Interviewer: The target is the N-terminal domain of mouse importin subunit beta-1: AQKFLERAAVENLPTFLVELSRVLANPGNSQVARVAAGLQIKNSLTSKDPDIKAQYQQRWLAIDANARREVKNYVLQTLGT

The starting minibinder is: RLSKEQKAEYKEDLRLLRKARRPVRILNGGGGEEDEEDDDADDAKDEAEIRKNPKETREAVYYIYFAAKGYSPAQIKAILKAIDAQ

Backbone model:
């Protein structure tokens, strides 16, 4: 299951992150779905391995600014209850 | 080489994401800054929830995968129903 999501991230990261953030932000989704989405976004942005963290940081900042904004808008929606 | 502005943007984006993960389960007051070490506790809780709910997790993973491929919610429901019929 986790390998499946990792493959999807490699194929189209901006779309993958936007769809994950939509799942996270929607209280109509199950708690498990929302939890899995949030975990996968975090694992796409950072890592305990400092070399991978540096790679993921650069990767995130290279994503189209509109896509990053869309992800952040859903994250903010989640914070707003 | 990343600019100071880009590094600040990344740090803020990650801070917001970490904060948003917590309201899904339990709201922490104060909104203090988090680093990689605090992820361990959040990750452990999330992983335990995932392991406890394997069927629901499978459905969530497929849903996310097909949504990222551009399928509509109605199309995804039909695909998952077809998979379950096998």
């Amino acid at each position: 299951a986790q390998k499946f999501l990792e493959r999807a991230a490699v194929e189209n990261l901006p779309t993958f992150l936007v769809e994950l953030s939509r799942v996270l932000a929607n209280p109509g989704n199950s708690q498990v779905a929302r939890v899995a989405a949030g975990l996968q976004i975090k694992n796409s942005l950072t890592s305990k391995d400092p070399d991978i963290k540096a790679q993921y940081q650069q990767r995130w900042l290279a994503i189209d600014a509109n896509a990053r904004r869309e992800v952040k808008n859903y994250v903010l929606q989640t914070l707003g209850t | 080489r990343l600019s100071k502005e880009q590094k600040a943007e990344y740090k803020e984006d990650l801070r917001l994401l970490r904060k948003a993960r917590r309201p899904v389960r339990i709201l922490n007051g104060g909104g203090g800054e988090e680093d990689e070490e605090d992820d361990d506790a959040d990750d452990a809780k999330d992983e335990a929830e995932i392991r406890k709910n394997p069927k629901e997790t499978r459905e969530a993973v497929y849903y996310i995968y097909f949504a990222a491929k551009g399928y509509s919610p109605a199309q995804i429901k039909a695909i998952l129903k077809a998979i379950d019929a096998q």

Designer: All structures and outcomes here are computed predictions, not laboratory measurements.

Interviewer: What does p.Arg22Lys + p.Glu33Asp + p.Lys69Arg do to the binder?

Designer: Of these residues, only Lys69 has a steady partner, the target's Glu11. Predicted binding is essentially unchanged, so the starting design remains the parent sequence. Arg69 keeps the salt bridge, and every substitution preserves charge, which probably explains the tolerance.

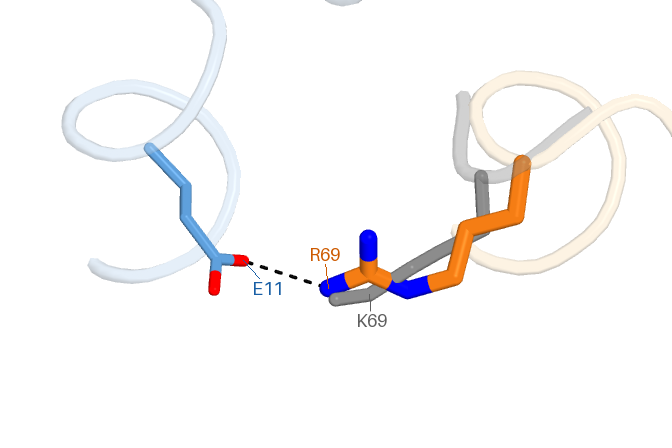
The p.Lys69Arg site, with the old side chain gray, the new one orange and target Glu11 blue. Only one of the repeated predictions is pictured each time, with dashes for its possible hydrogen bonds; the text counts only contacts that most of the models share.

Interviewer: And p.Pro23Lys + p.Lys69Gln?

Designer: Pro23 has no lasting contact, while Lys69 pairs with target Glu11. The modelled complex is about as stable as before, and neither substitution is kept. Lys23 hydrogen-bonds to the target backbone at Thr78 and Leu79, but neutral Gln69 loses the salt bridge, so gain and loss may cancel.

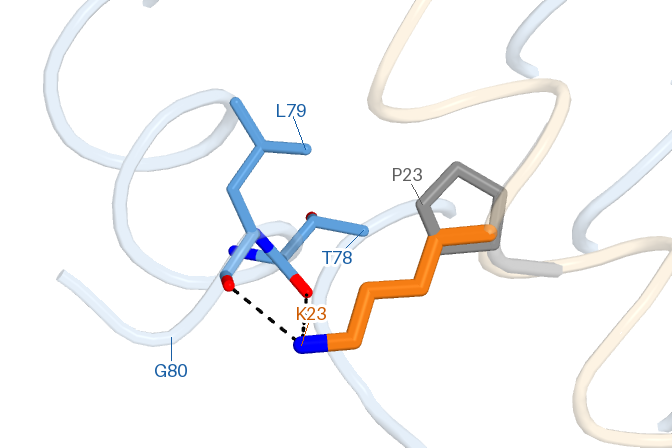
Substitution p.Pro23Lys beside target Thr78, Leu79 and Gly80.

Interviewer: How about p.Glu56Phe + p.Ile64Ala, in the binder's third helix?

Designer: Glu56 rests on target Val32, and Ile64 on target Leu5, Phe16 and Leu20. Predicted binding holds level, so the parent sequence stays. Phe56 finds no additional partner, and Ala64 still reaches Leu5 and Phe16, suggesting that bulk matters little here.

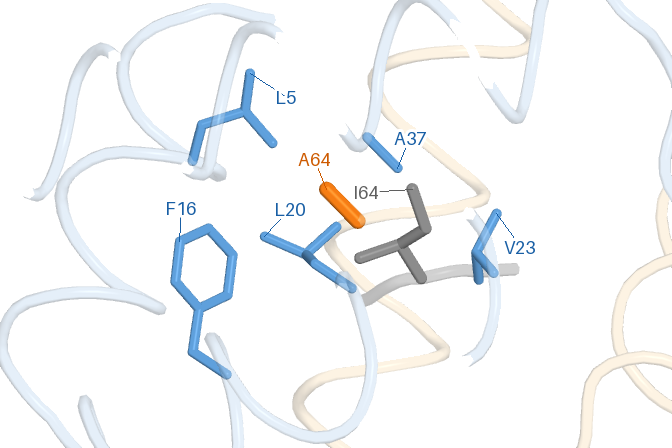
Substitution p.Ile64Ala among target Leu5, Phe16 and Leu20.

Interviewer: What happens with p.Lys19Leu + p.Ala68Gln?

Designer: Lys19 lies against target Leu79, and Ala68 against target Phe16. No real shift in binding is predicted, and the variant is set aside. Leu19 only grazes Leu79, while Gln68 meets target Ala8 and Thr15, apparently an even trade.

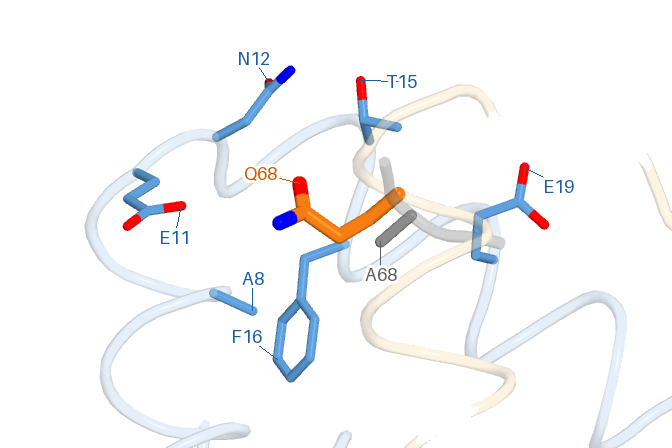
Substitution p.Ala68Gln near target Ala8, Thr15 and Phe16.

Interviewer: And p.Asp13Tyr + p.Lys19Leu + p.Arg25Ile, in the binder's first helix?

Designer: Asp13 hydrogen-bonds to target Trp60 and forms a salt bridge with target Lys72. Lys19 touches target Leu79, and Arg25 brushes target Gln31 and Val35. This variant is predicted to destabilize the complex greatly and is dropped. Tyr13 still lies against Trp60 and Lys72 and bonds to the target's Arg68 backbone, but both of aspartate's polar links vanish. Leu19 scarcely reaches the target, and Ile25 has no steady partner. Losing the carboxylate is the likely cause, though that substitution is not isolated.

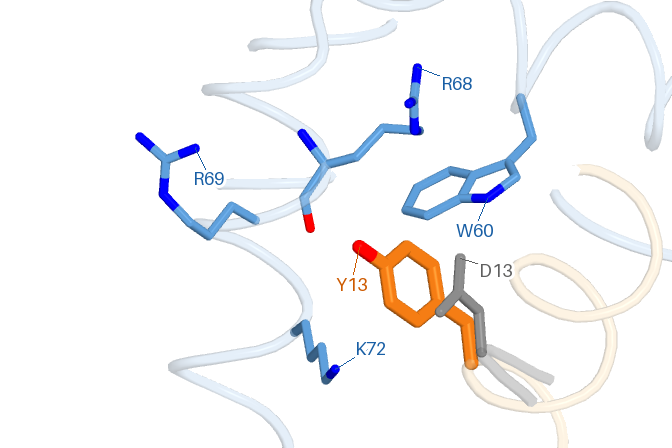
Substitution p.Asp13Tyr with target Trp60, Arg68 and Lys72.

Interviewer: What about p.Glu49Met + p.Tyr63Met?

Designer: Glu49, in the second helix, contacts target Val32, and Tyr63 contacts target Val23. Computed stability hardly moves, leaving the parent sequence in place. Met63 keeps its contact and Met49 spreads across target Gln31, Val32 and Val35, so wider coverage evidently guarantees no gain.

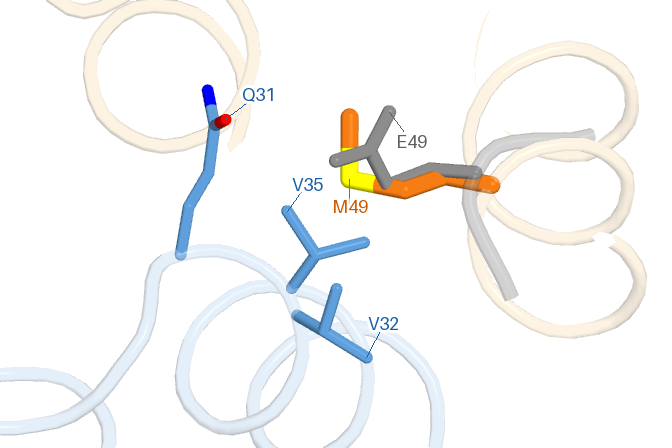
Substitution p.Glu49Met facing target Gln31, Val32 and Val35.

Interviewer: How does p.Asp13Tyr + p.Ala60Phe + p.Ala68Tyr fare?

Designer: Asp13 holds target Trp60 and Lys72, while the alanines touch target Ala33 and Phe16, respectively. The combination is predicted to diminish binding and is discarded. Phe60 adds hydrophobic contacts, including target Leu20 and Val23, and Tyr68 hydrogen-bonds to target Glu11. Tyr13, however, again swaps aspartate's polar links for bonds to the target backbone. Both variants carrying it suffer, which points to a need for the acid.

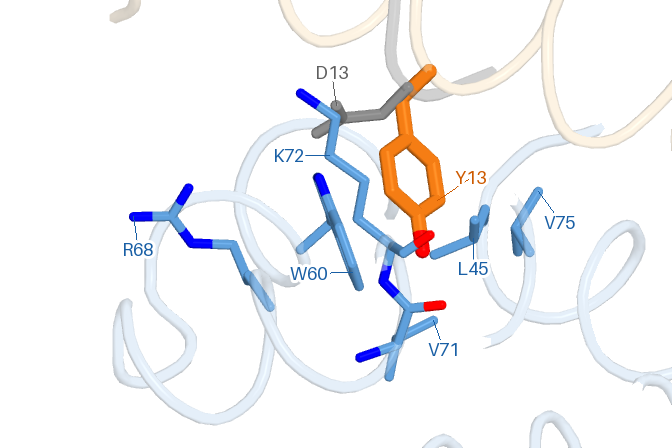
Substitution p.Asp13Tyr amid target Leu45, Trp60, Val71 and Lys72.

Interviewer: What does p.Ile64Ala do alone?

Designer: Ile64 sits against target Leu5, Phe16 and Leu20. Shortening it is predicted to be neutral, so the parent sequence stands. Ala64 settles against target Phe16, Glu19 and Leu20, where a methyl group seems sufficient.

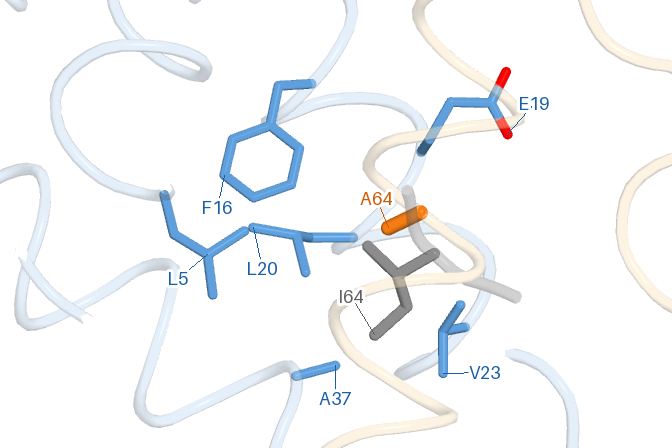
Substitution p.Ile64Ala near target Phe16, Glu19 and Leu20.

Interviewer: And p.Glu49Ile + p.Thr57Ala + p.Ile64Ala?

Designer: Glu49 touches target Val32, Thr57 skims it, and Ile64 occupies that same hydrophobic patch. Together the substitutions are predicted to stabilize the complex, and this becomes the parent sequence. Ile49 covers target Gln31, Val32 and Val35, Ala57 lightly meets target Val32 and Ala36, and Ala64 sits as it does alone. A nonpolar residue plausibly suits those valines better than glutamate, but Met49 makes similar contacts without a gain, so the benefit may depend on the combination.

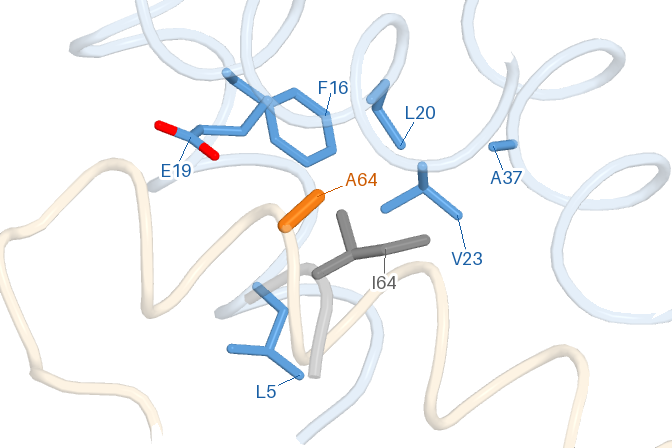
Substitution p.Ile64Ala with target Leu5, Phe16, Glu19 and Leu20.

Interviewer: What follows from p.Ile49Leu + p.Tyr65Ile?

Designer: Ile49 spans target Gln31, Val32 and Val35, and Tyr65 leans on target Leu5, Ala8 and Phe16. Expected binding is much the same, and neither change carries forward. Leu49 keeps the same partners, while Ile65 exchanges target Ala8 for Ala9. Both sites appear to accept other hydrophobic shapes.

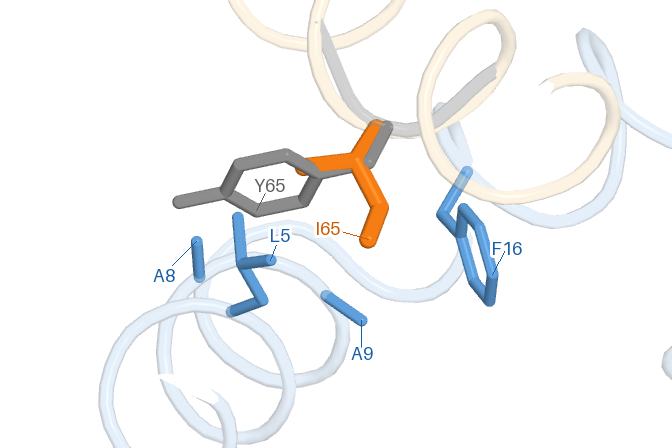
Substitution p.Tyr65Ile beside target Leu5, Ala8, Ala9 and Phe16.

Interviewer: How about p.Arg1Ser?

Designer: Arg1, at the binder's N-terminus, has no consistent target contact. Serine is predicted to boost binding slightly and joins the parent sequence. It has no steady partner either. Binder Tyr10 regains contact with target Trp60, but the contacts offer no direct explanation.

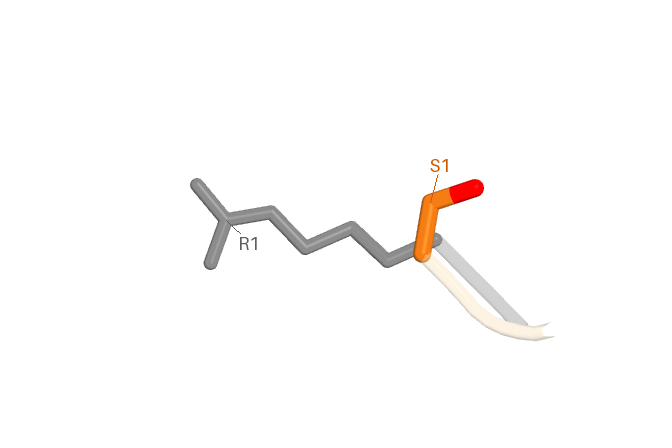
Substitution p.Arg1Ser, with no target residue close enough to draw.

Interviewer: And p.Pro23Lys + p.Ala67Arg?

Designer: Pro23 still lacks a partner, and Ala67 touches target Glu19. A boost in binding is predicted, and both enter the parent sequence. Lys23 lies against target Leu79 and hydrogen-bonds to its backbone, while Arg67 forms a salt bridge with Glu19 despite the target's positive Arg22 nearby. Either new link could help, as could removing proline from a helix, but their shares cannot be separated.

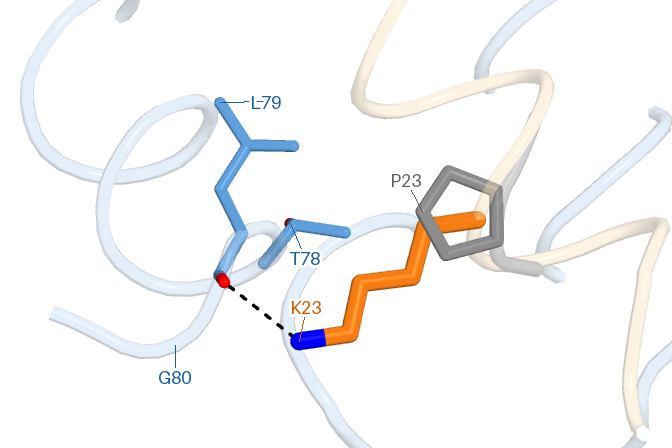
Substitution p.Pro23Lys next to target Thr78, Leu79 and Gly80.

Interviewer: What does p.Asp40Glu change?

Designer: Asp40, in the second helix, pairs with target Lys48. Predicted stability is comparable, so aspartate stays. The longer Glu40 retains the salt bridge, suggesting that charge matters more than reach.

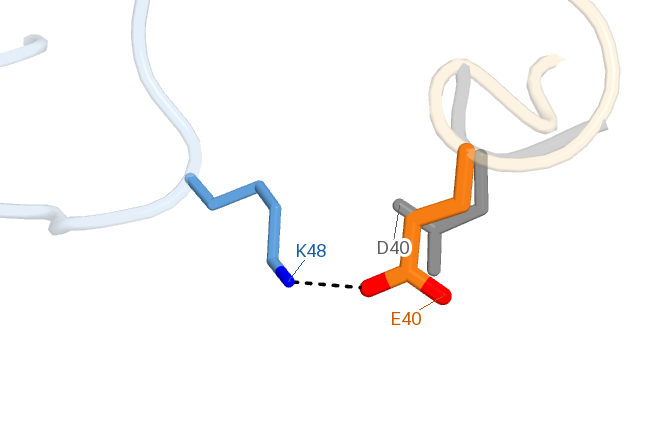
Substitution p.Asp40Glu opposite target Lys48.

Interviewer: And p.Leu2Thr?

Designer: Leu2, in the opening loop, nestles against target Gln57, Gln58 and Leu61. The substitution leaves predicted binding about even and is not adopted. Thr2 hydrogen-bonds to Gln58, perhaps offsetting the lost packing.

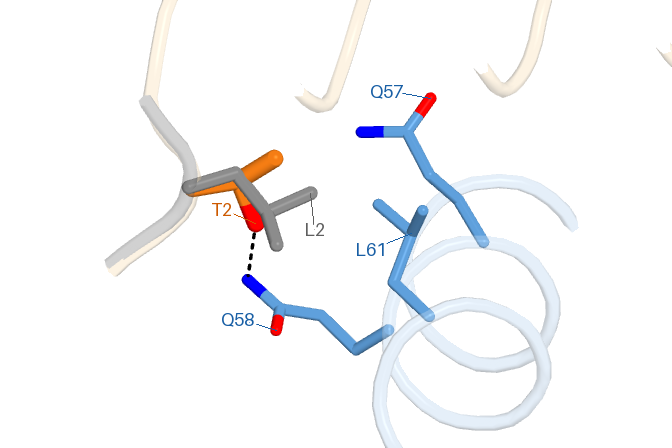
Substitution p.Leu2Thr near target Gln57, Gln58 and Leu61.

Interviewer: Which design comes out best overall?

Designer: The one carrying p.Arg1Ser + p.Pro23Lys + p.Glu49Ile + p.Thr57Ala + p.Ile64Ala + p.Ala67Arg, a set predicted to stabilize the complex greatly relative to the start. Its sequence is: SLSKEQKAEYKEDLRLLRKARRKVRILNGGGGEEDEEDDDADDAKDEAIIRKNPKEAREAVYYAYFRAKGYSPAQIKAILKAIDAQ

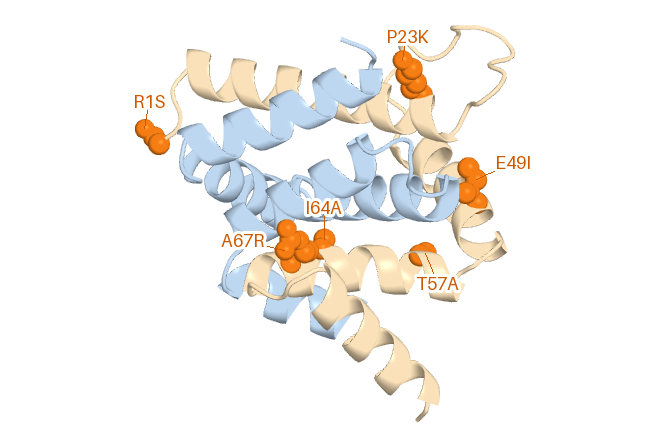
The final complex, with the target pale blue, the binder pale orange and side chains that differ from the start as orange spheres.

Interviewer: What does this target want from a binder?

Designer: The predictions favor keeping binder Asp13 against target Trp60 and Lys72, flanked by packing from binder Tyr10, Leu14 and Leu17. Acids at binder positions 9, 40 and 43 complement target Arg68, Lys48 and Lys42, respectively.

They also favor two groups of substitutions. One places hydrophobic Ile49 over target Val32 and Val35, together with small alanines at 57 and 64. The other puts basic Lys23 by the target's Leu79 backbone and Arg67 by its Glu19. The main thing to avoid appears to be a bulky, uncharged residue such as tyrosine at binder position 13, even with extra aromatic packing elsewhere.